The target is an SRPBCC family protein from a Dehalococcoidia bacterium, and the sequence may represent one domain of it. The site spans helices, strands and loops, and combines nonpolar side chains with charged ones. The binder is a helical minibinder of 88 residues. All structures and binding effects are computed predictions, not experimental measurements.

Target sequence: MTTLTTKTIVATIDAPFGKVAADLAETFTYPEWGAEFFDGPLRQDSSGGLIVHLPAMGRDVQYRVETDLEHGIFDIFIAPLDGQFAPPLPVRLLRKDDGVDVLRTLIRLPEIPEEGWEQRIAAMERELQRFNQHHQG

Starting binder: MSSSEDEEFIRRFFSGLFDFFYFFARFKFSDESKREQAKYFVRNYERNKRRVEDIISKLDPDKAERVKRRMEALEKMYRYFKKIAESR

Computed backbone of the complex, before any changes:
Amino acid sequence: MTTLTTKTIVATIDAPFGKVAADLAETFTYPEWGAEFFDGPLRQDSSGGLIVHLPAMGRDVQYRVETDLEHGIFDIFIAPLDGQFAPPLPVRLLRKDDGVDVLRTLIRLPEIPEEGWEQRIAAMERELQRFNQHHQG
Amino acid sequence: MSSSEDEEFIRRFFSGLFDFFYFFARFKFSDESKREQAKYFVRNYERNKRRVEDIISKLDPDKAERVKRRMEALEKMYRYFKKIAESR
């Protein structure tokens, strides 16, 4: 059995680590970062989690982000309203002398056709580019 | 020749159905929920298939062939989900 394909997309941001971490934490509180997946207004549940609409499946889903700002760890969790969360979509920050790298990693599930995989990667690149643009001004 | 609207429709049709498969594979559904979601896929595919075929007929041969290959992948997914949607 071969291992599953993993892809990590990187954006380098010329800004202090603490600012980038705070900006990411705020970004993940709004649906616009994931406009390629999500649609419509956010609702908050009583635990502070979010419920968002997923048009590809025609249903609402649970949305949660677990955050460790000091270490630049952001784990994004999505699940059906009546289901359990799958392992997270990870986002990581790396400190560098000349900036901060934002890393987003996706694992190709074995059933996904090449076309769907390529579209998912391109969407992820667009998401990182939009975040990077927030730091150019 | 295809229009900007046709190109956007084709893009959304394929991305939507491939995204559906991505989330279906990631989520843990009950058997009942799997059938409901499979029916959603099937209806979406069937509603839009005719329009995709009409757009293909307007594309030059090279573009038409690329879209046809993408349709072949979706047709395999359609047969898979149709079996799930019709299971008891």

Each mutant is compared with the template, the best design so far, which is initially the starting binder.

## Mutant 1

Leucine replaces binder Phe23, which rests against target Leu54 and Met57. Aspartate replaces Gln37, which packs against target Met57 and hydrogen-bonds to its backbone. Carrying both, the binder is essentially unchanged in predicted binding, and the template stays. Leu23 keeps its contacts and adds target Phe37, while a salt bridge from Asp37 to target Arg59 may offset the lost hydrogen bond.

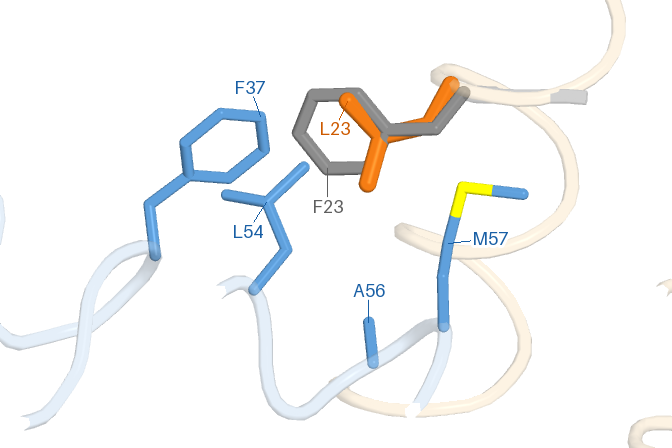
Leucine in place of Phe23 near target Phe37, Leu54 and Met57, with the old side chain gray, the new one orange and target residues blue. In every panel, a dashed line is a polar contact in that particular model; the text goes by what most predictions agree on, which may be fewer bonds.

## Mutant 2

Histidine replaces binder Phe18, which lies against target Pro113, Glu115 and Gly116, and isoleucine replaces Met77, which touches target Pro113. The pair yields a binder predicted to be about equivalent to the template and is not adopted. Ile77 retains its contact. His18 instead meets target Arg120, which may compensate for the partners it loses.

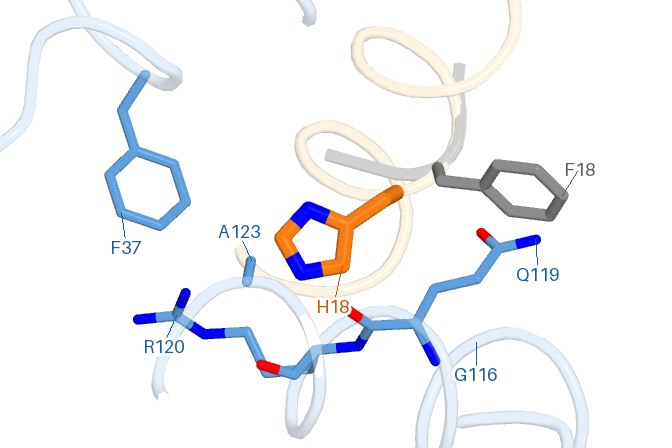
Histidine in place of Phe18 near target Gly116, Gln119 and Arg120, with the old binder overlaid on the new pose.

## Mutant 3

This mutant has lysine in place of binder Ala25, which grazes target Leu109 and Glu111, and aspartate in place of Ser33, which has no stable contact. It is predicted to be affinity-enhancing and becomes the template. Lys25 packs against target Leu109 and pairs with Glu111, and binder Ser15 and Asp19 gain hydrogen bonds to target Gln119. Asp33 makes no lasting contact, so the longer reach of lysine is the likelier cause.

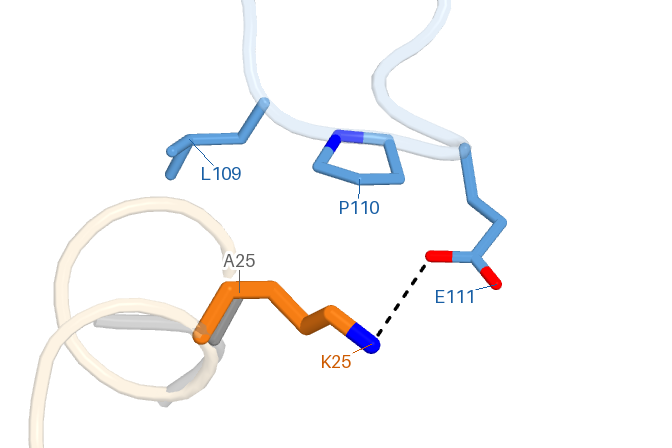
Lysine in place of Ala25 near target Leu109, Pro110 and Glu111.

## Mutant 4

Asparagine replaces binder Phe21, which contacts target Glu111 and Ile112, and arginine replaces Phe24, which contacts target Met57. Modelled binding is about the same, so the template stands. Asn21 stays against target Ile112 and hydrogen-bonds to the Glu111 backbone, while Arg24 hardly reaches Met57. Neither ring appears essential.

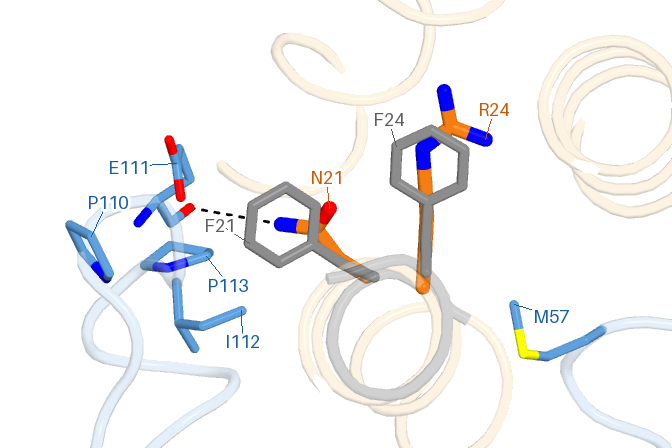
Asparagine in place of Phe21 and arginine in place of Phe24, near target Met57, Glu111 and Ile112.

## Mutant 5

Aspartate replaces binder Ser15, whose backbone hydrogen-bonds to target Gln119. Phenylalanine replaces Tyr22, which packs and hydrogen-bonds with target Arg120, and glutamate replaces Tyr40, which lies on target Met57 and Gly58. Together they yield a binder predicted to be looser, and are dropped. Asp15 and Phe22 lose the hydrogen bonds but still touch the target, with Phe22 adding target Leu106 and Leu109. Glu40 loses steady contact, a plausible but not isolated cause.

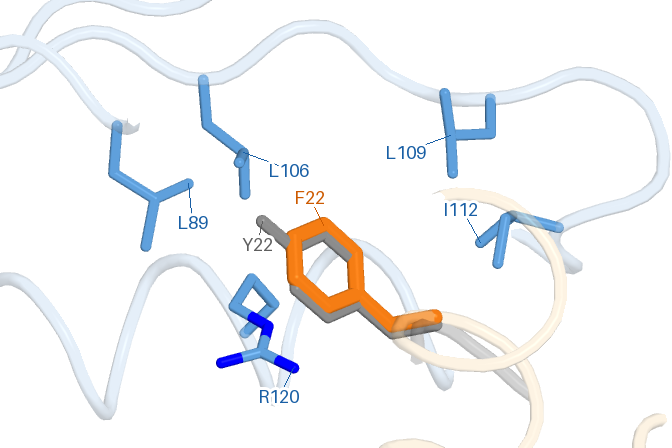
Phenylalanine in place of Tyr22 near target Leu106, Leu109 and Arg120.

## Mutant 6

Isoleucine replaces binder Phe24, which touches target Met57, and glutamine replaces Met77, which touches target Pro113. The mutant is predicted to be affinity-neutral and is set aside. Ile24 preserves its packing, whereas Gln77 only brushes target Glu111, suggesting that the Met77 contact contributes little.

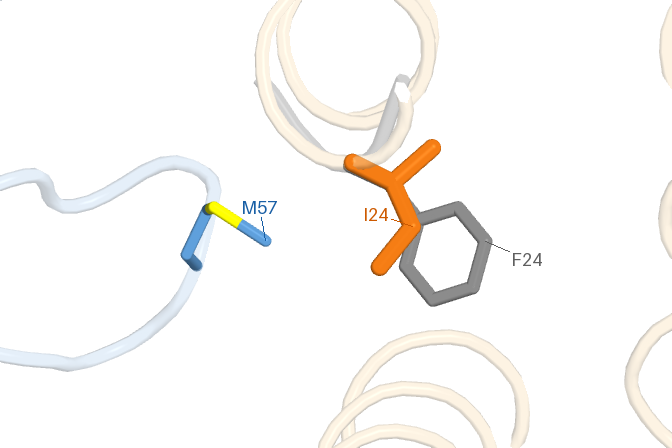
Isoleucine in place of Phe24 beside target Met57.

## Mutant 7

Asparagine replaces both binder Phe14, which skims target Gln119, and Tyr22, the partner of target Arg120. Leucine replaces Lys25, which contacts target Leu109 and Glu111. With these substitutions predicted binding improves, and the mutant becomes the template. Both asparagines make only marginal contact. Leu25 gives up the salt bridge but adds target Ile112, and binder Arg11 pairs with target Glu36. Nonpolar packing at position 25 may help, although no substitution is tested alone.

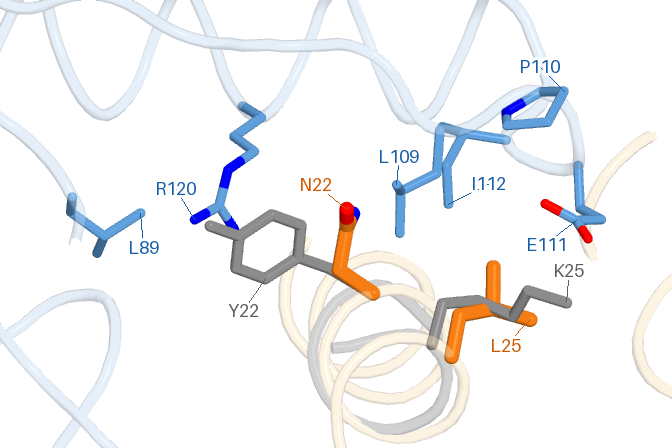
Leucine in place of Lys25 and asparagine in place of Tyr22, near target Leu109, Glu111, Ile112 and Arg120.

## Mutant 8

Methionine replaces binder Phe21, which covers target Glu111, Ile112 and Pro113. Serine replaces Phe27, a loop residue nestled among target Leu54, Met57, Val61, Ile78, Ala79 and Pro80. The pair yields a far looser binder in the prediction and is discarded. The complex cannot be modelled reliably. Since position 21 tolerates asparagine, the likelier cause is that small, polar serine leaves a hydrophobic pocket empty.

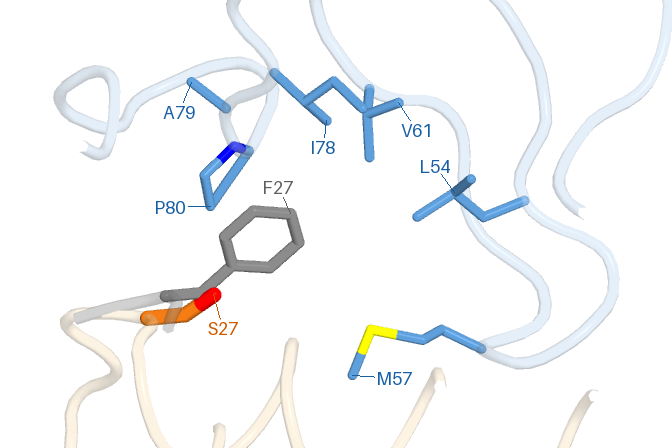
Serine in place of Phe27, overlaid on the earlier pose, near target Leu54, Met57, Val61 and Ile78.

## Mutant 9

Leucine replaces binder Arg11, which pairs with target Glu36 but lies near the like-charged Arg126. Valine replaces Phe18, which covers target Pro113, Glu115 and Gly116. The mutant is predicted to be strongly affinity-reducing and is not kept. Leu11 has no stable partner, and Val18 reaches only target Gly116 and Gln119. The lost salt bridge and the lost ring may both contribute.

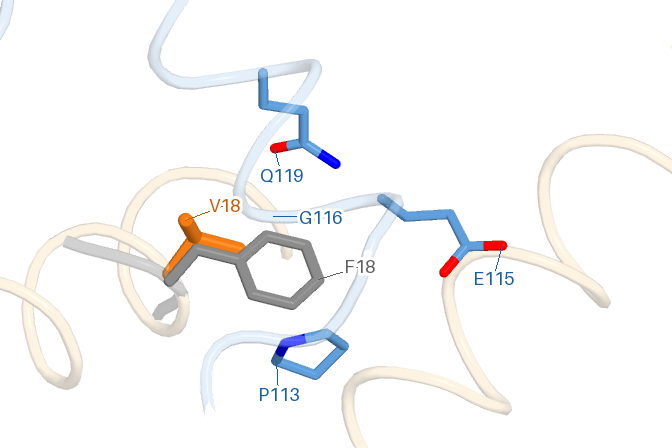
Valine in place of Phe18 near target Pro113, Glu115, Gly116 and Gln119.

## Mutant 10

Proline replaces both binder Phe18, on the target's Pro113 patch, and Phe29, which contacts target Met57, Arg59 and Pro80. Glutamine replaces Asn22, which grazes target Leu109, Ile112 and Arg120. Expected binding is severely impaired, and the template stays. The binder shifts, Pro18 meets target Gly116 and Gln119, and Pro29 loses contact. Gln22 touches target Ile112 and hydrogen-bonds to the Ile107 backbone. Proline lacks a backbone NH and may distort the first helix at position 18.

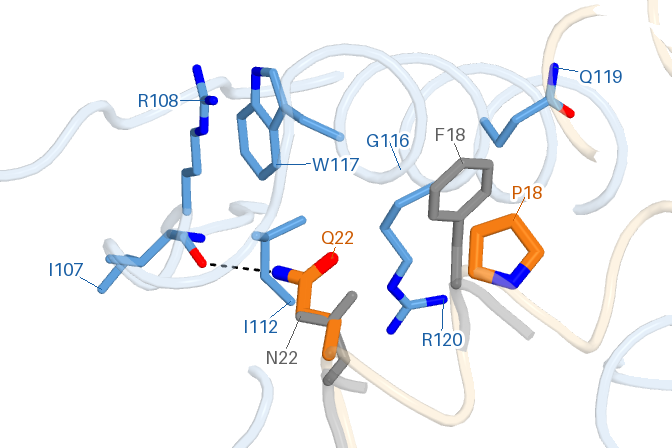
Proline in place of Phe18 and glutamine in place of Asn22, near target Ile107, Ile112, Gly116 and Gln119.

## Mutant 11

Tyrosine replaces binder Phe18, again on the target's Pro113 patch, and arginine replaces Gln37, which packs against target Met57. The pair yields a binder modelled as looser and is dropped. Tyr18 keeps the old contacts and adds target Gln119. Arg37 hydrogen-bonds to the target Met57 backbone but brings its positive charge close to Arg59, so repulsion is a possible cause.

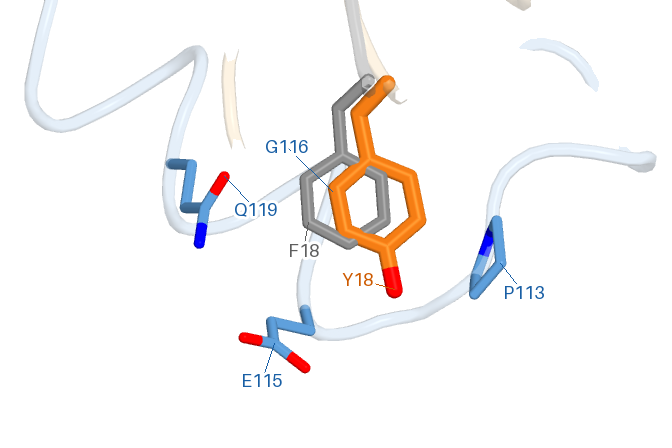
Tyrosine in place of Phe18 near target Pro113, Glu115, Gly116 and Gln119.

## Mutant 12

Valine replaces binder Phe21, which spans target Glu111 to Pro113, and tryptophan replaces the lightly engaged Asn22. The mutant is predicted to be affinity-neutral, leaving the template in place. Val21 retains only target Ile112, while Trp22 packs against target Leu89, Ile112 and Arg120. The loss and gain may cancel.

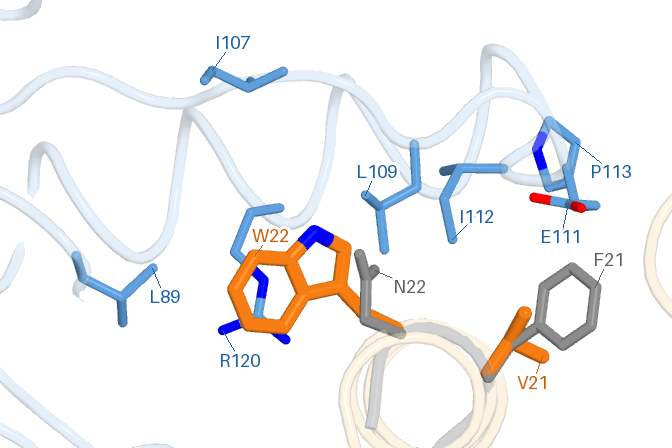
Tryptophan in place of Asn22 and valine in place of Phe21, near target Leu89, Ile112 and Arg120.

## Mutant 13

Aspartate replaces binder Asn22, at the edge of target Leu109, Ile112 and Arg120. Methionine replaces Phe29, which rests on target Met57, Arg59 and Pro80. Carrying both, the binder is improved in predicted binding and becomes the template. Asp22 packs against target Ile112 and forms a salt bridge with Arg120, while binder Arg26 moves its hydrogen bond from the backbone of target Pro87 to that of Ile107. Met29 makes only faint contact, so the new charge pair is the more plausible explanation.

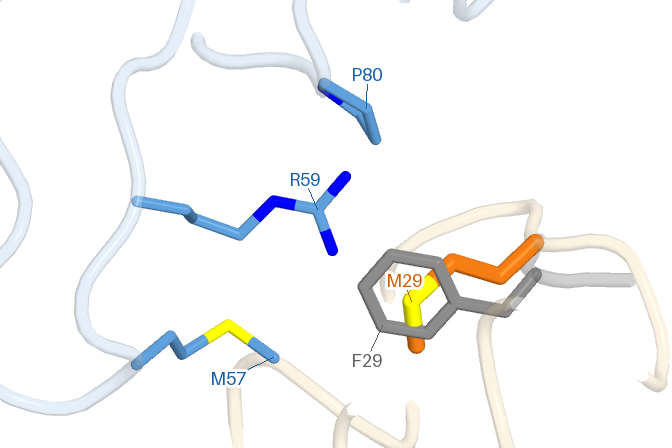
Methionine in place of Phe29 near target Met57, Arg59 and Pro80.

## Mutant 14

Isoleucine replaces binder Phe24, now only brushing target Met57, and proline replaces Phe27 in the target pocket around Val61 and Ile78. Histidine replaces Gln37, which hydrogen-bonds to the target Met57 backbone and packs against Met57 and Arg59. These yield a binder predicted to be far looser, and are discarded. No reliable binding arrangement emerges. Ile24 is tolerated in mutant 6, so suspicion again falls on losing Phe27, though His37 may contribute.

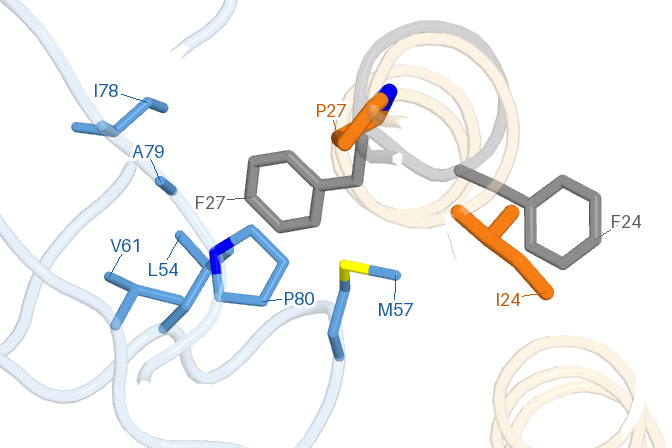
Proline in place of Phe27 and isoleucine in place of Phe24, overlaid on the earlier pose, near target Met57, Val61 and Ile78.

## Mutant 15

Phenylalanine replaces binder Lys28, which skims target Pro80 and Gln84, and methionine replaces Arg69, which skims target Glu115. The mutant is computed to be strongly affinity-reducing and is not adopted. Phe28 settles on target Met57 and Arg59, and Met69 has no stable contact. The binder shifts, and its Phe18, Phe21 and Leu25 each lose a partner. The new ring may pull it out of register.

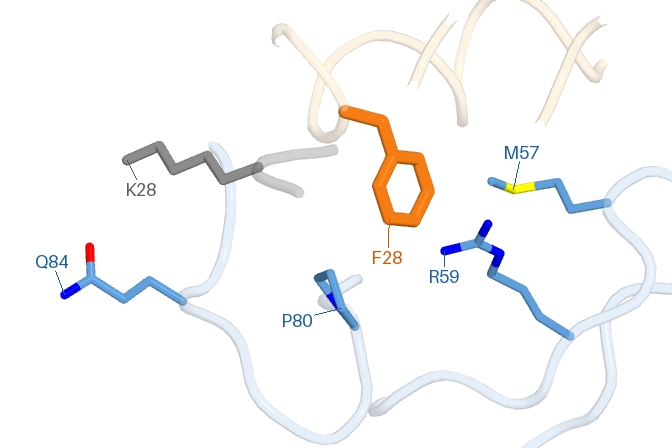
Phenylalanine in place of Lys28 near target Met57, Arg59, Pro80 and Gln84.

## Mutant 16

Asparagine replaces binder Asp19, which touches target Phe37 and pairs with Arg120. Lysine replaces Phe20, which lies on target Ala56 and Met57, and glutamate replaces Phe24, which grazes target Met57. Predicted binding is greatly impaired, and the template stands. The binder repositions, and all three new residues make only glancing contact. Placing charges against the nonpolar target Ala56 and Met57 is probably unfavorable, although the effects cannot be separated.

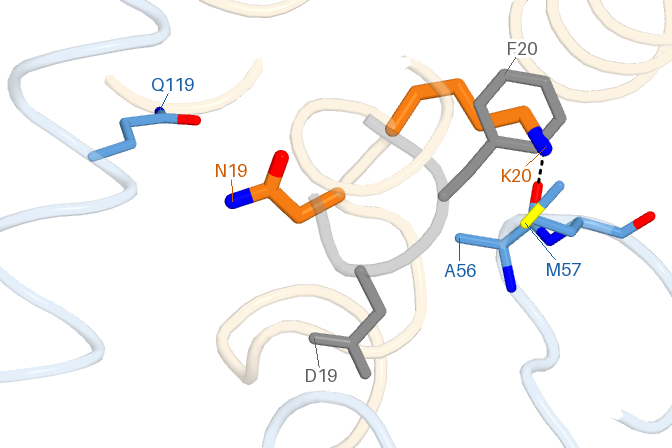
Asparagine in place of Asp19 and lysine in place of Phe20, near target Ala56, Met57 and Gln119, with the old binder overlaid on the new pose.

## Mutant 17

Tyrosine replaces binder Arg11, the partner of target Glu36. Methionine replaces Phe20, on target Ala56 and Met57, and arginine replaces Gln37, beside target Met57 and Arg59. The combination yields a binder expected to be looser and is dropped. Tyr11 hydrogen-bonds to target Glu36 and packs against Gln119 and Arg126, while Met20 keeps the old contacts. Arg37 again approaches target Arg59, so repulsion or the lost salt bridge at position 11 could be responsible.

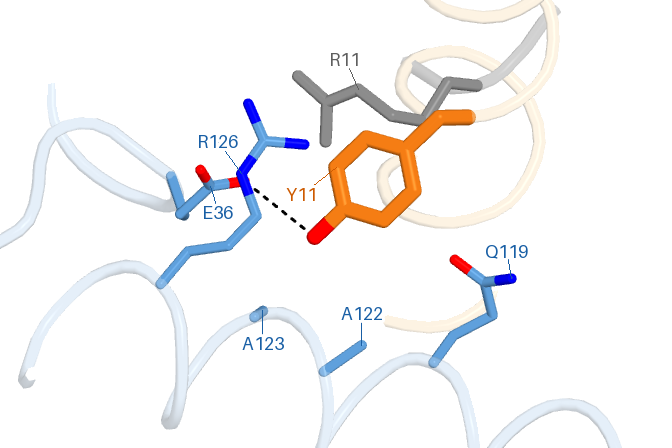
Tyrosine in place of Arg11 near target Glu36, Gln119 and Arg126.

## Mutant 18

Leucine replaces binder Ser15, which now only grazes target Gln119, and isoleucine replaces Asp19, which contacts target Phe37 and Arg120. The mutant is predicted to be affinity-enhancing and becomes the template. Leu15 packs against target Glu36, Gln119 and Ala123, and Ile19 against target Phe37 and Ala56. The wider nonpolar surface probably outweighs the lost salt bridge, especially as binder Asp22 still pairs with target Arg120.

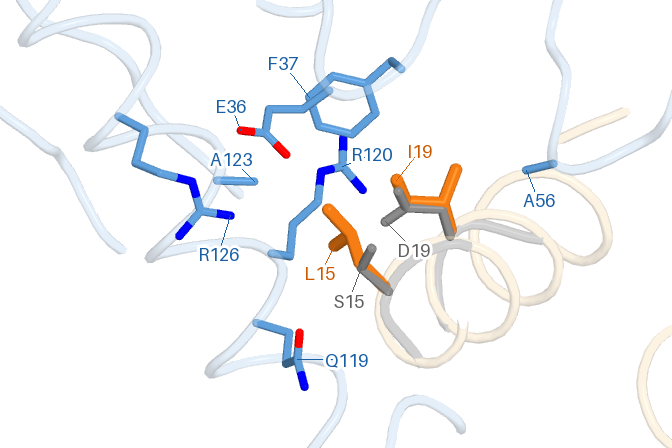
Isoleucine in place of Asp19 and leucine in place of Ser15, near target Glu36, Phe37, Ala56, Gln119 and Ala123.

## Mutant 19

Leucine replaces binder Asn14, which skims target Gln119. Aspartate replaces Tyr40, which hydrogen-bonds to the target Pro55 backbone and covers Met57 and Gly58. Carrying both, the binder is much impaired in predicted binding, and the template stays. Leu14 remains peripheral, and Asp40 scarcely reaches target Met57. Binder Asp33 also loses a salt bridge with target Arg59, and binder Gln37 its hydrogen bond. As in mutant 5, an acidic side chain appears a poor replacement for Tyr40.

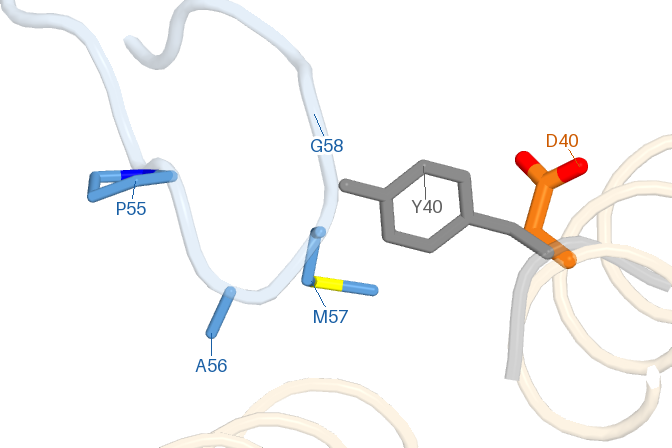
Aspartate in place of Tyr40 near target Pro55, Ala56, Met57 and Gly58.

## Resulting design

The best design is mutant 18, which has a confidently modelled interface and is predicted to bind far better than the starting binder. It carries the substitutions Asn14, Leu15, Ile19, Asp22, Leu25, Met29 and Asp33.

Final sequence: MSSSEDEEFIRRFNLGLFIFFDFFLRFKMSDEDKREQAKYFVRNYERNKRRVEDIISKLDPDKAERVKRRMEALEKMYRYFKKIAESR

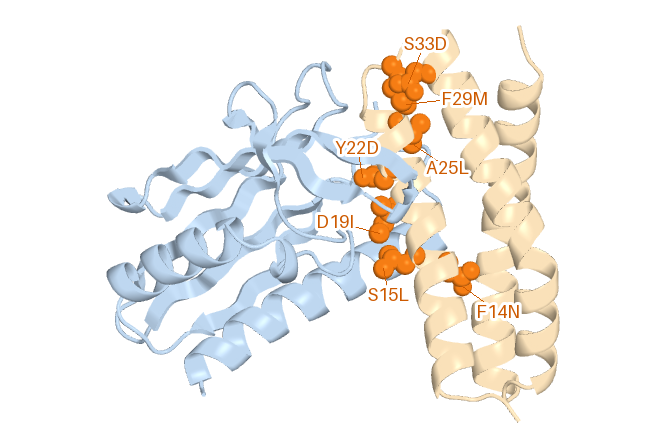
The final complex, with the target pale blue, the binder pale orange and side chains that differ from the start as orange spheres.

## What the predictions favor

Because substitutions are tested in groups, preferences at single positions are inferences. The predictions favor keeping binder Phe27 in the pocket formed by target Met57, Val61, Ile78, Ala79 and Pro80, and Tyr40 against target Pro55 to Gly58. Along the first helix they favor aliphatic side chains at 15, 19 and 25, which reach target Ala123, Phe37 and Ile112 respectively. They also favor a ring at binder position 18 and nonpolar residues at 20 and 23, beside target Met57.

Complementary charges surround this core: binder Arg11 with target Glu36, binder Asp22 with target Arg120, and binder Asp33 with target Arg59. Binder positions 21, 24 and 77 are comparatively tolerant.

The predictions disfavor serine or proline at binder position 27, acidic residues at 40, valine or proline at 18, lysine at 20 and arginine at 37. Phenylalanine at 28 is also suspect, as its new contacts accompany a shift that disrupts existing ones.